A leucine on one helix of the target offers a hydrophobic foothold for three side chains of the starting binder. The target is a hemerythrin-like domain-containing protein from unclassified Candidatus Riflebacteria, and the binder is an 84-residue minibinder. Every structure and binding effect described here is a computed prediction rather than a measurement.

Target: MKVVENNYVLALSKEHKLILETLGELDSILKLSASDEMISQLKNIIEPFLAKLIRHQEFEEEVIFKSALEAMPSERIISIVLRLQKDHGVFLTSIEAILSNILYLTESDNLRQSVKMGLSHILNLIKKHSIIEVKELFPLITSNSRCRQLIEQYAKRHTN

Starting binder: MKIKNKSAEEIDELIDKLMKQIENGKDDNFDELKEIIDDLKKAIKDNKSESLEQAKERLEYYKSNGKYKNIILILEAFIKILMQ

This is the structural model for those sequences.
């Protein structure tokens, strides 16, 4: 069986690695002494990261999941997409909560620890999310010619 | 798809997961989406093509609004599976 590798799938896998690296960087900054400098470092990283995360998830939903559901409607594809869409909501909500609490991290050790625990939880969820995509979804997408054609079509519309 | 007891249970569970996501997403047209979902569950439970056709007609109406993109795609996939 021939499996044709897809440039968009490779790009998404690379983006998952960058997302995990950025979350690791945030975790390292949270271990520093609480200070205005720590808050500034966190904000400078997390604001552009949130924008990138939103665009990453929009591409997956509007191009990848859409193409898979149209080309391969099945119980398995629906189950995978429902799980991945739920993950996307959790990731956004969690990062937005961290951003909204950044200014208060110097005022409460309990809040700072809660944010650290939340970040660790999200790291684990993103790893599991990436495994599902790489091991279950992407092989189905790359092996289906109609799905690959739809991805090309929708990706061109989605450019930017 | 031929509706068999095992496959119908799996599809019903997936529909319940979709309903929960819609409730958590704070969709302003939740009651209307619920009607489509109720028609799908009725079609599965009673094995009635009439309920499935009603779900399809309601979905086509809401597609013209341009809202509910991801939900519409998932509902269309459910209808395709059930109409086999």

That leucine is target L82, in a site that runs from E61 to K86 across two helices and their connecting loop. The binder meets it mainly with helices 1 and 4. Each step applies one or two swaps to the reference, meaning the best design so far.

## Step 1: I74->W and F78->I

Binder I74 rests on target L82, and binder F78 on target I78. With both swapped, predicted affinity is far lower, and no reliable pose emerges. Tryptophan may be too large for this spot, but the pair cannot show which swap is responsible.

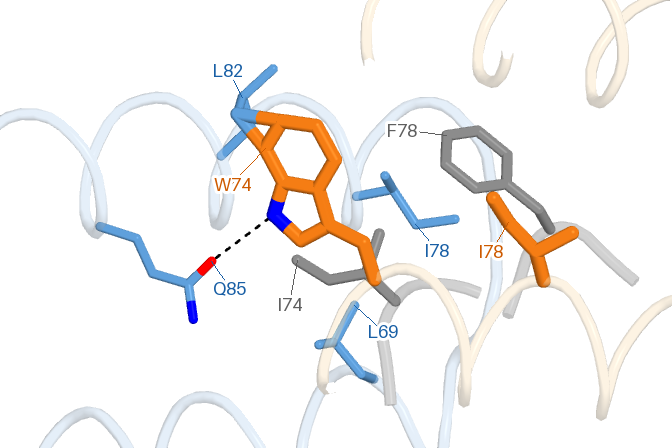
Binder swaps I74->W and F78->I near target L69, I78, L82 and Q85, with old side chains gray, new ones orange and target residues blue. Only one of the repeated predictions is pictured each time, with dashes for its possible hydrogen bonds; the text goes by what most predictions agree on, which may be fewer bonds.

## Step 2: Q21->K and I74->V

Binder Q21 hydrogen-bonds to the backbone of target L82 and leans on K86, while binder I74 contacts L82. The variant ranks worse. The pose shifts: K21 only grazes target S79, V74 meets target I78 and L82, and helix 1 loses several contacts with target E75. Lysine may be unwelcome beside target K86, though the smaller valine could also contribute.

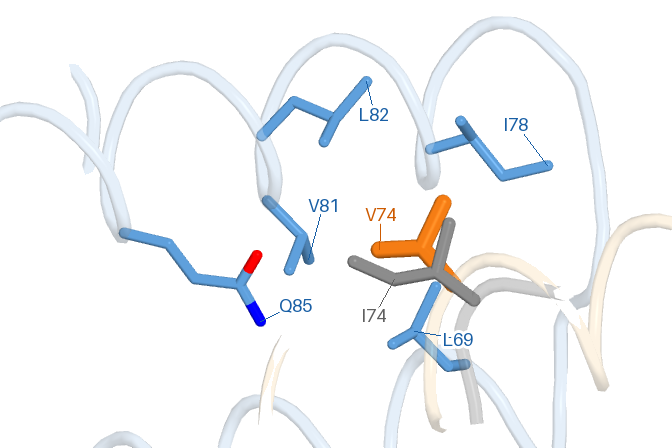
Binder swap I74->V near target I78, V81 and L82.

## Step 3: F78->I

Binder F78, which lies against target I78, now changes alone. The result outperforms the start in silico and becomes the reference. The new isoleucine hardly reaches the target, but binder I74 gains contacts with target L69 and I78, while binder Q21 loses its hydrogen bond. Removing the ring may let helix 4 settle better. This also points to tryptophan as the problem in step 1.

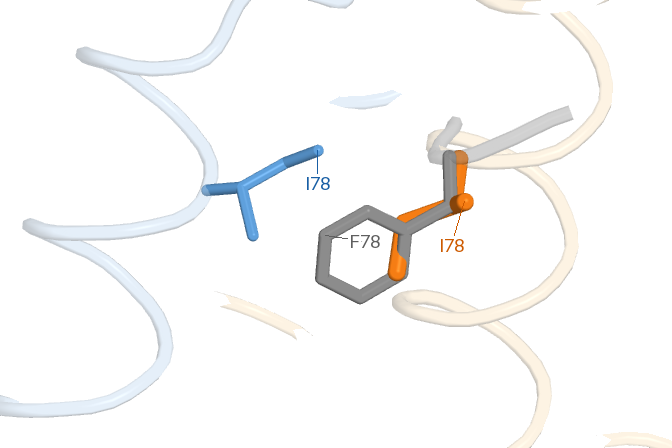
Binder swap F78->I beside target I78.

## Step 4: L14->F and G66->Y

Binder L14 sits against target E75, I78 and S79, whereas binder G66 is a loop residue without steady target contact. Together the swaps are predicted to be very damaging. The model finds no dependable placement. Position 14 is the natural suspect because it lies in the interface, but replacing a loop glycine can matter too.

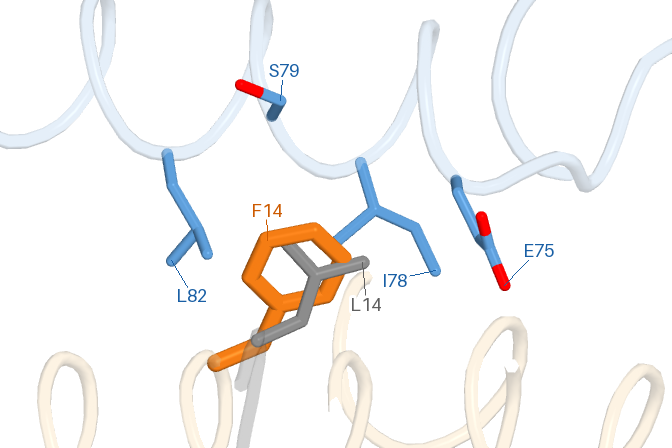
Binder swap L14->F near target E75, I78, S79 and L82.

## Step 5: I81->Q

Binder I81 covers target P73 and S74 in the connecting loop. Glutamine here is predicted to destabilize the complex severely, leaving no trustworthy pose. A proline ring is a nonpolar surface, so a flexible, polar side chain probably makes a poor cover for it.

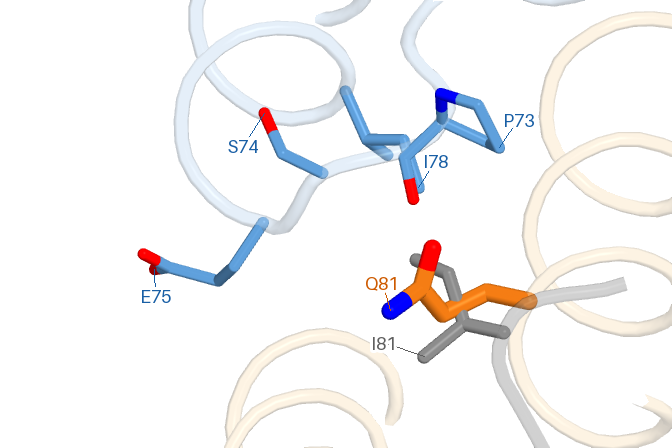
Binder swap I81->Q near target P73, S74 and E75.

## Step 6: L14->F

This time binder L14, with its contacts to target E75, I78 and S79, is the only residue changed. The design ranks far worse. F14 keeps E75 and I78 but loses S79, and binder S7 and I11 let go of E75. New salt bridges, from binder K17 to target E75 and binder K69 to target E62, do not compensate. The rigid ring probably disturbs how helix 1 lies on the target.

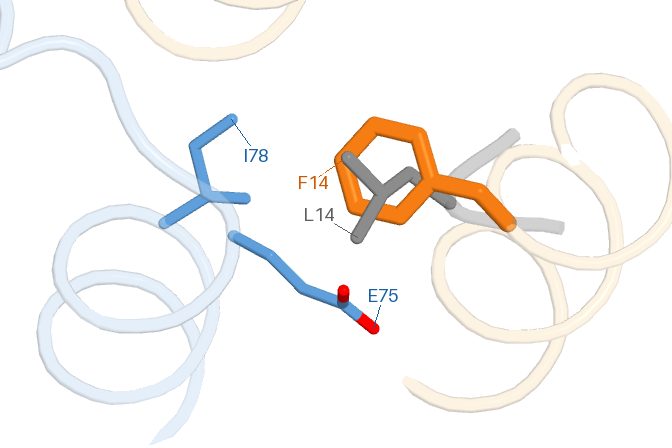
Binder swap L14->F near target E75 and I78, with the old binder laid onto the new pose.

## Step 7: Q21->M and K80->M

Binder Q21 touches target K86, and binder K80 lies on target P73 while hydrogen-bonding to the backbone of E70. Predicted affinity drops sharply, and the placement becomes uncertain. Methionine cannot replace lysine's hydrogen bond, which is one possible cause, although neither swap is isolated.

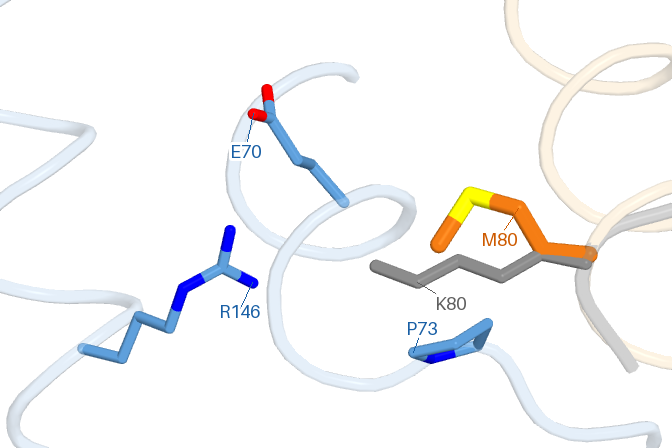
Binder swap K80->M near target E70, P73 and R146.

## Step 8: L73->F and A77->I

Binder L73 leans on target K66, and binder A77 nestles against target L69 and I78. This pair underperforms badly in silico, with no convincing pose. An alanine that already reaches the target probably has little spare room, so isoleucine may push the helices apart. The phenylalanine's share is unknown.

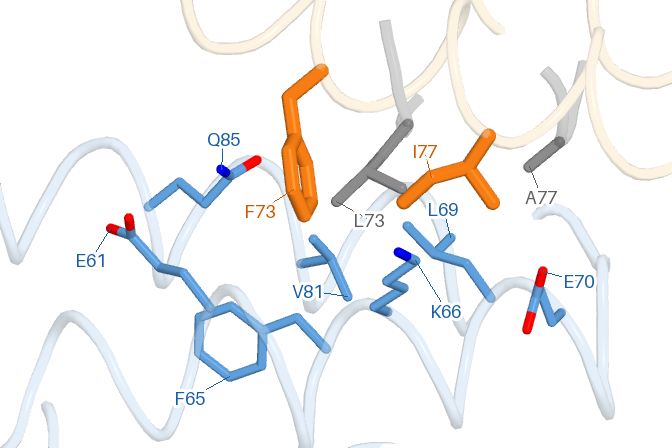
Binder swaps L73->F and A77->I near target F65, K66, L69 and V81.

## Step 9: Q54->K and I71->H

Neither binder Q54, in helix 3, nor binder I71, in helix 4, steadily touches the target. The swaps are predicted to be advantageous, and both enter the reference. The new residues also stay off the target. Binder Q21 regains its hydrogen bond to the L82 backbone, while binder I74 loses target L69 and I78. These contacts do not clearly explain the gain.

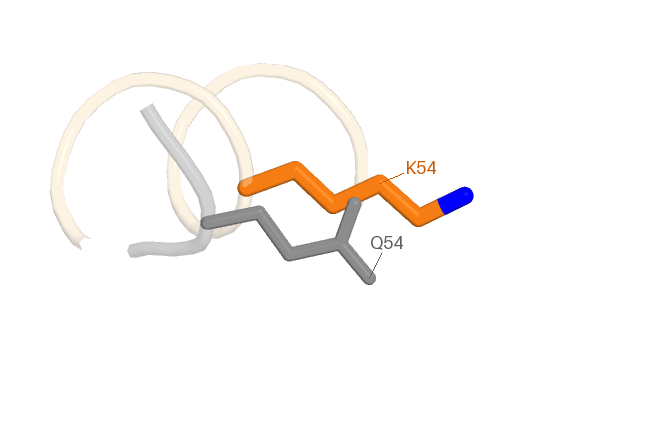
Binder swap Q54->K, with no target residue close enough to be drawn.

## Step 10: K69->N and L73->Y

Binder K69 just brushes target E62, and binder L73 rests on target K66. Predicted affinity is higher, so both swaps carry forward. N69 makes no steady contact, Y73 keeps K66, and binder N70 stops leaning on target Q85. A tyrosine ring can lie along lysine's hydrocarbon stem and leave its hydroxyl exposed, which may suit this polar edge. The credit still belongs to the pair.

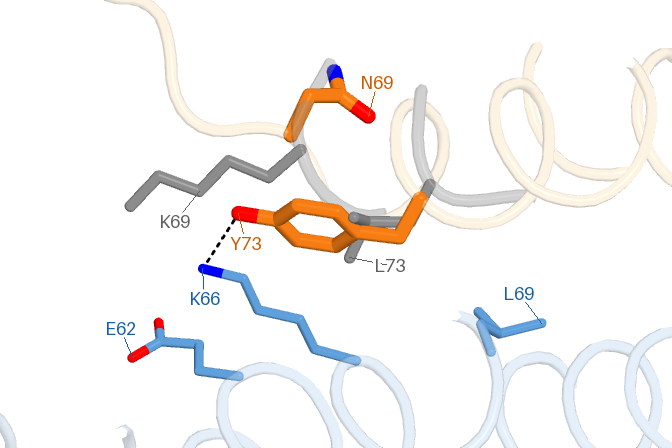
Binder swaps L73->Y and K69->N near target E62, K66 and L69.

## Step 11: K6->E and L14->F

Binder K6 has no steady target contact, while binder L14 now touches target E75, I78, S79 and L82. The variant ranks worse than the reference. E6 stays off the target and F14 keeps all those partners, but binder I11 loses E75. As in step 6, the ring seems to displace its neighbor on helix 1.

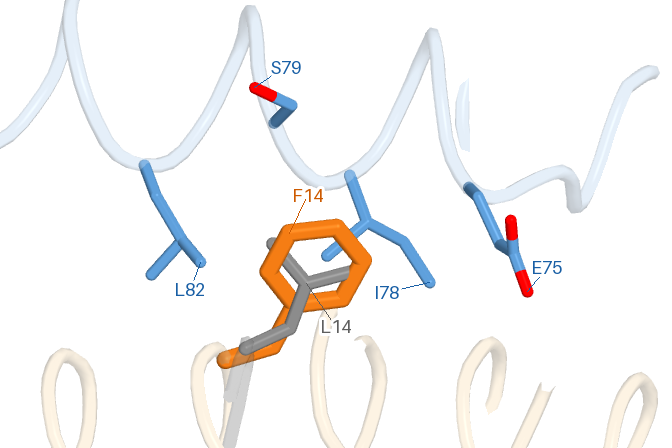
Binder swap L14->F against target E75, I78, S79 and L82.

## Step 12: M1->H and I81->Y

Binder M1 makes no lasting target contact, and binder I81 covers target P73 and S74. The combination underperforms in silico. H1 stays clear, while Y81 trades P73 for target E75, and binder S7 loses its hydrogen bond to that glutamate. Tyrosine may be too bulky to fit beside the loop without disturbing helix 1.

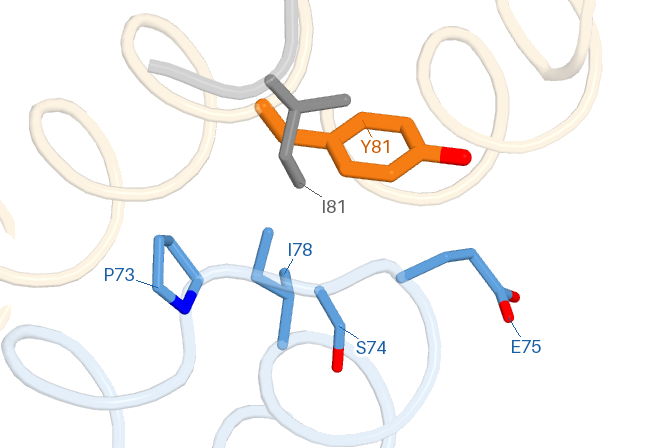
Binder swap I81->Y near target P73, S74 and E75.

## Step 13: G66->Y and A77->P

Binder G66 is off the interface, whereas binder A77 touches target L69, P73 and I78. The swaps are predicted to destabilize the complex greatly. Y66 finds no steady partner and P77 keeps alanine's, so the contacts offer no explanation. Proline lacks the backbone hydrogen a helix needs, making strain in helix 4 a plausible cause.

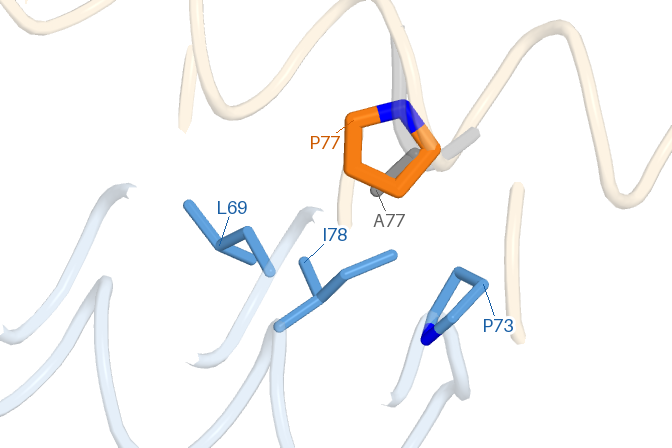
Binder swap A77->P near target L69, P73 and I78.

## Step 14: Q21->M and I81->Y

Binder Q21 currently rests on target L82, and binder I81 on target P73 and S74. Predicted affinity is much lower. M21 moves to target Q85 and K86. Y81 retains both loop contacts, yet binder S7 and L14 lose target E75. Both designs with Y81 lose the S7 hydrogen bond, suggesting crowding, and methionine may add to the cost.

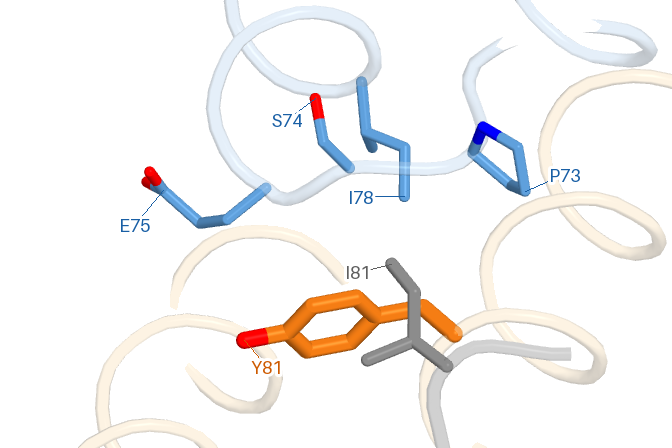
Binder swap I81->Y beside target P73, S74, E75 and I78.

## Step 15: A77->P

Binder A77, seated against target L69, P73 and I78, changes by itself. The swap is predicted to be highly damaging. P77 has the same partners, and binder I81 even gains target E75. Proline is therefore enough to account for step 13, probably by straining the helix.

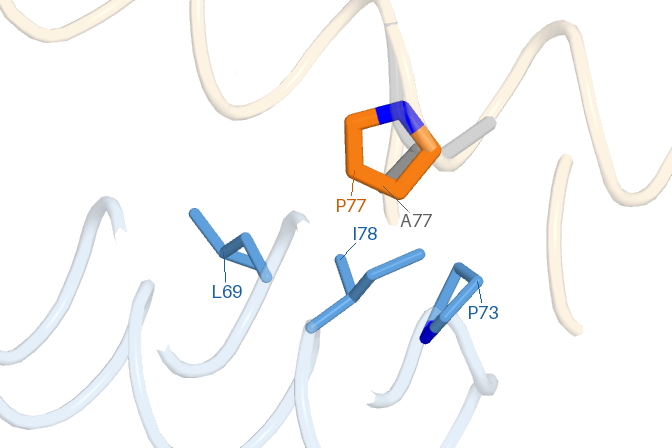
Binder swap A77->P against target L69, P73 and I78.

## Step 16: K6->E and G66->Y

Neither binder K6 nor binder G66 holds a steady target contact. This design ranks better and becomes the reference. The new side chains remain off the target, but binder N70 gains a backbone hydrogen bond with target Q85, and binder Y73 now touches target E61 and hydrogen-bonds to its backbone. The effect looks indirect, perhaps a reshaped loop before helix 4. Both swaps appeared earlier in poorer designs, where L14->F or A77->P probably did the damage.

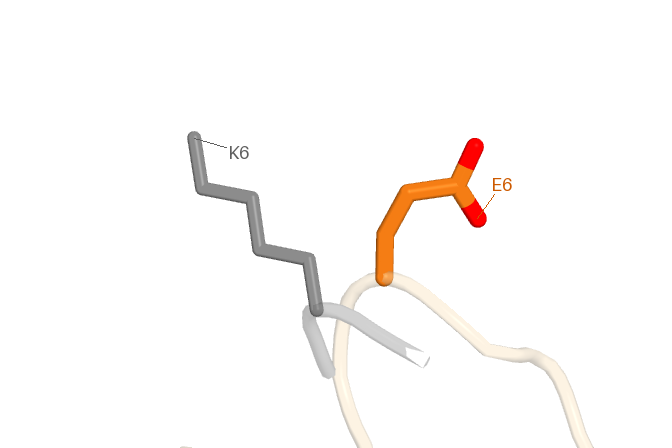
Binder swap K6->E, which has no target residue near enough to draw.

## Step 17: I11->K and I74->H

Binder I11 lies along target E75, and binder I74 sits on target V81 and L82. The pair ranks far worse and yields no reliable pose. Lysine could in principle pair with the glutamate, but both swaps replace hydrophobic contacts with polar groups, and either could be at fault.

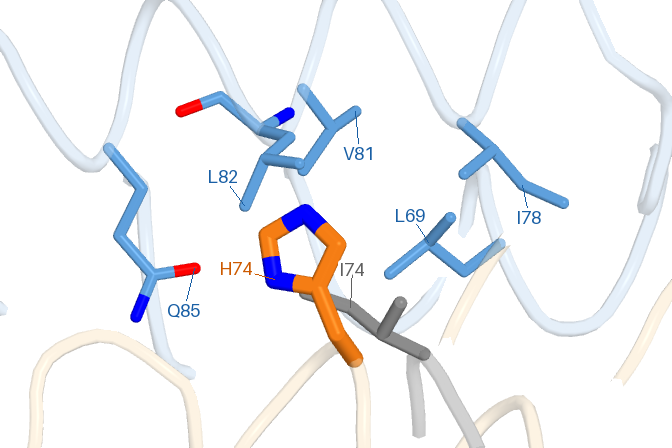
Binder swap I74->H near target I78, V81 and L82.

## Step 18: L18->V and I74->Y

Binder L18 touches target L82, and binder I74 touches V81 and L82. Predicted affinity falls steeply. V18 keeps L82, and Y74 adds target L69 and a hydrogen bond to Q85. However, binder L14 loses L82, and binder N70 loses its packing on E61 and its bond to Q85. The larger ring may displace its neighbors, though the shorter valine could share the blame.

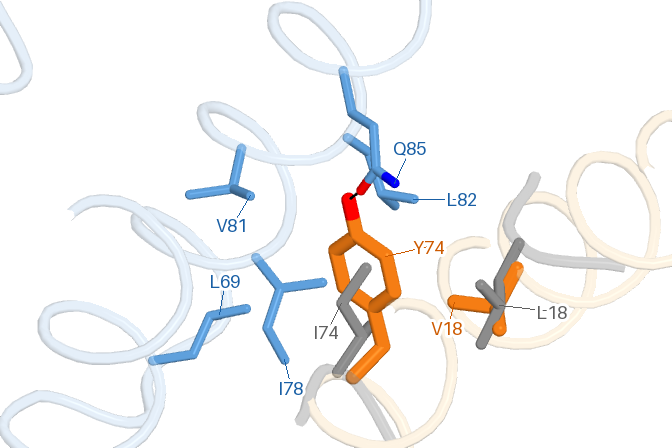
Binder swaps I74->Y and L18->V near target L69, V81, L82 and Q85.

## What the target wants

The best design comes from step 16 and ranks far better than the start, with a confidently predicted interface. It carries K6->E, Q54->K, G66->Y, K69->N, I71->H, L73->Y and F78->I.

Final binder: MKIKNESAEEIDELIDKLMKQIENGKDDNFDELKEIIDDLKKAIKDNKSESLEKAKERLEYYKSNYKYNNHIYILEAIIKILMQ

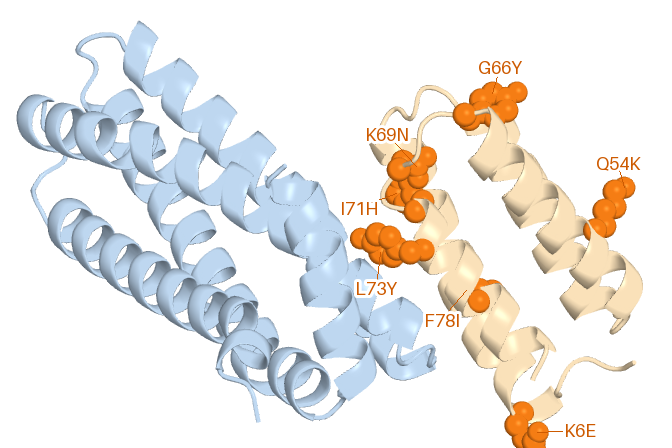
The final complex, with the target pale blue, the binder pale orange and side chains that differ from the start as orange spheres.

The predictions favor an aliphatic center: binder L14, L18 and I74 around target L82, a small A77 against target L69, P73 and I78, and I81 over the target's loop. Binder position 78 does better with isoleucine than phenylalanine.

At the edges, they favor keeping binder S7 and I11 on target E75, Q21 beside target L82, and K80 on target P73. Binder N70 and Y73 both hydrogen-bond with target E61 and Q85 in the final model, and the tyrosine ring also contacts target F65, K66 and L69.

They disfavor phenylalanine at binder position 14, proline at 77, and glutamine or probably tyrosine at 81. Every replacement of binder I74 or Q21 also ranks worse, though always alongside another swap. Extra contacts from a bigger side chain do not ensure higher predicted affinity, so check what its neighbors lose.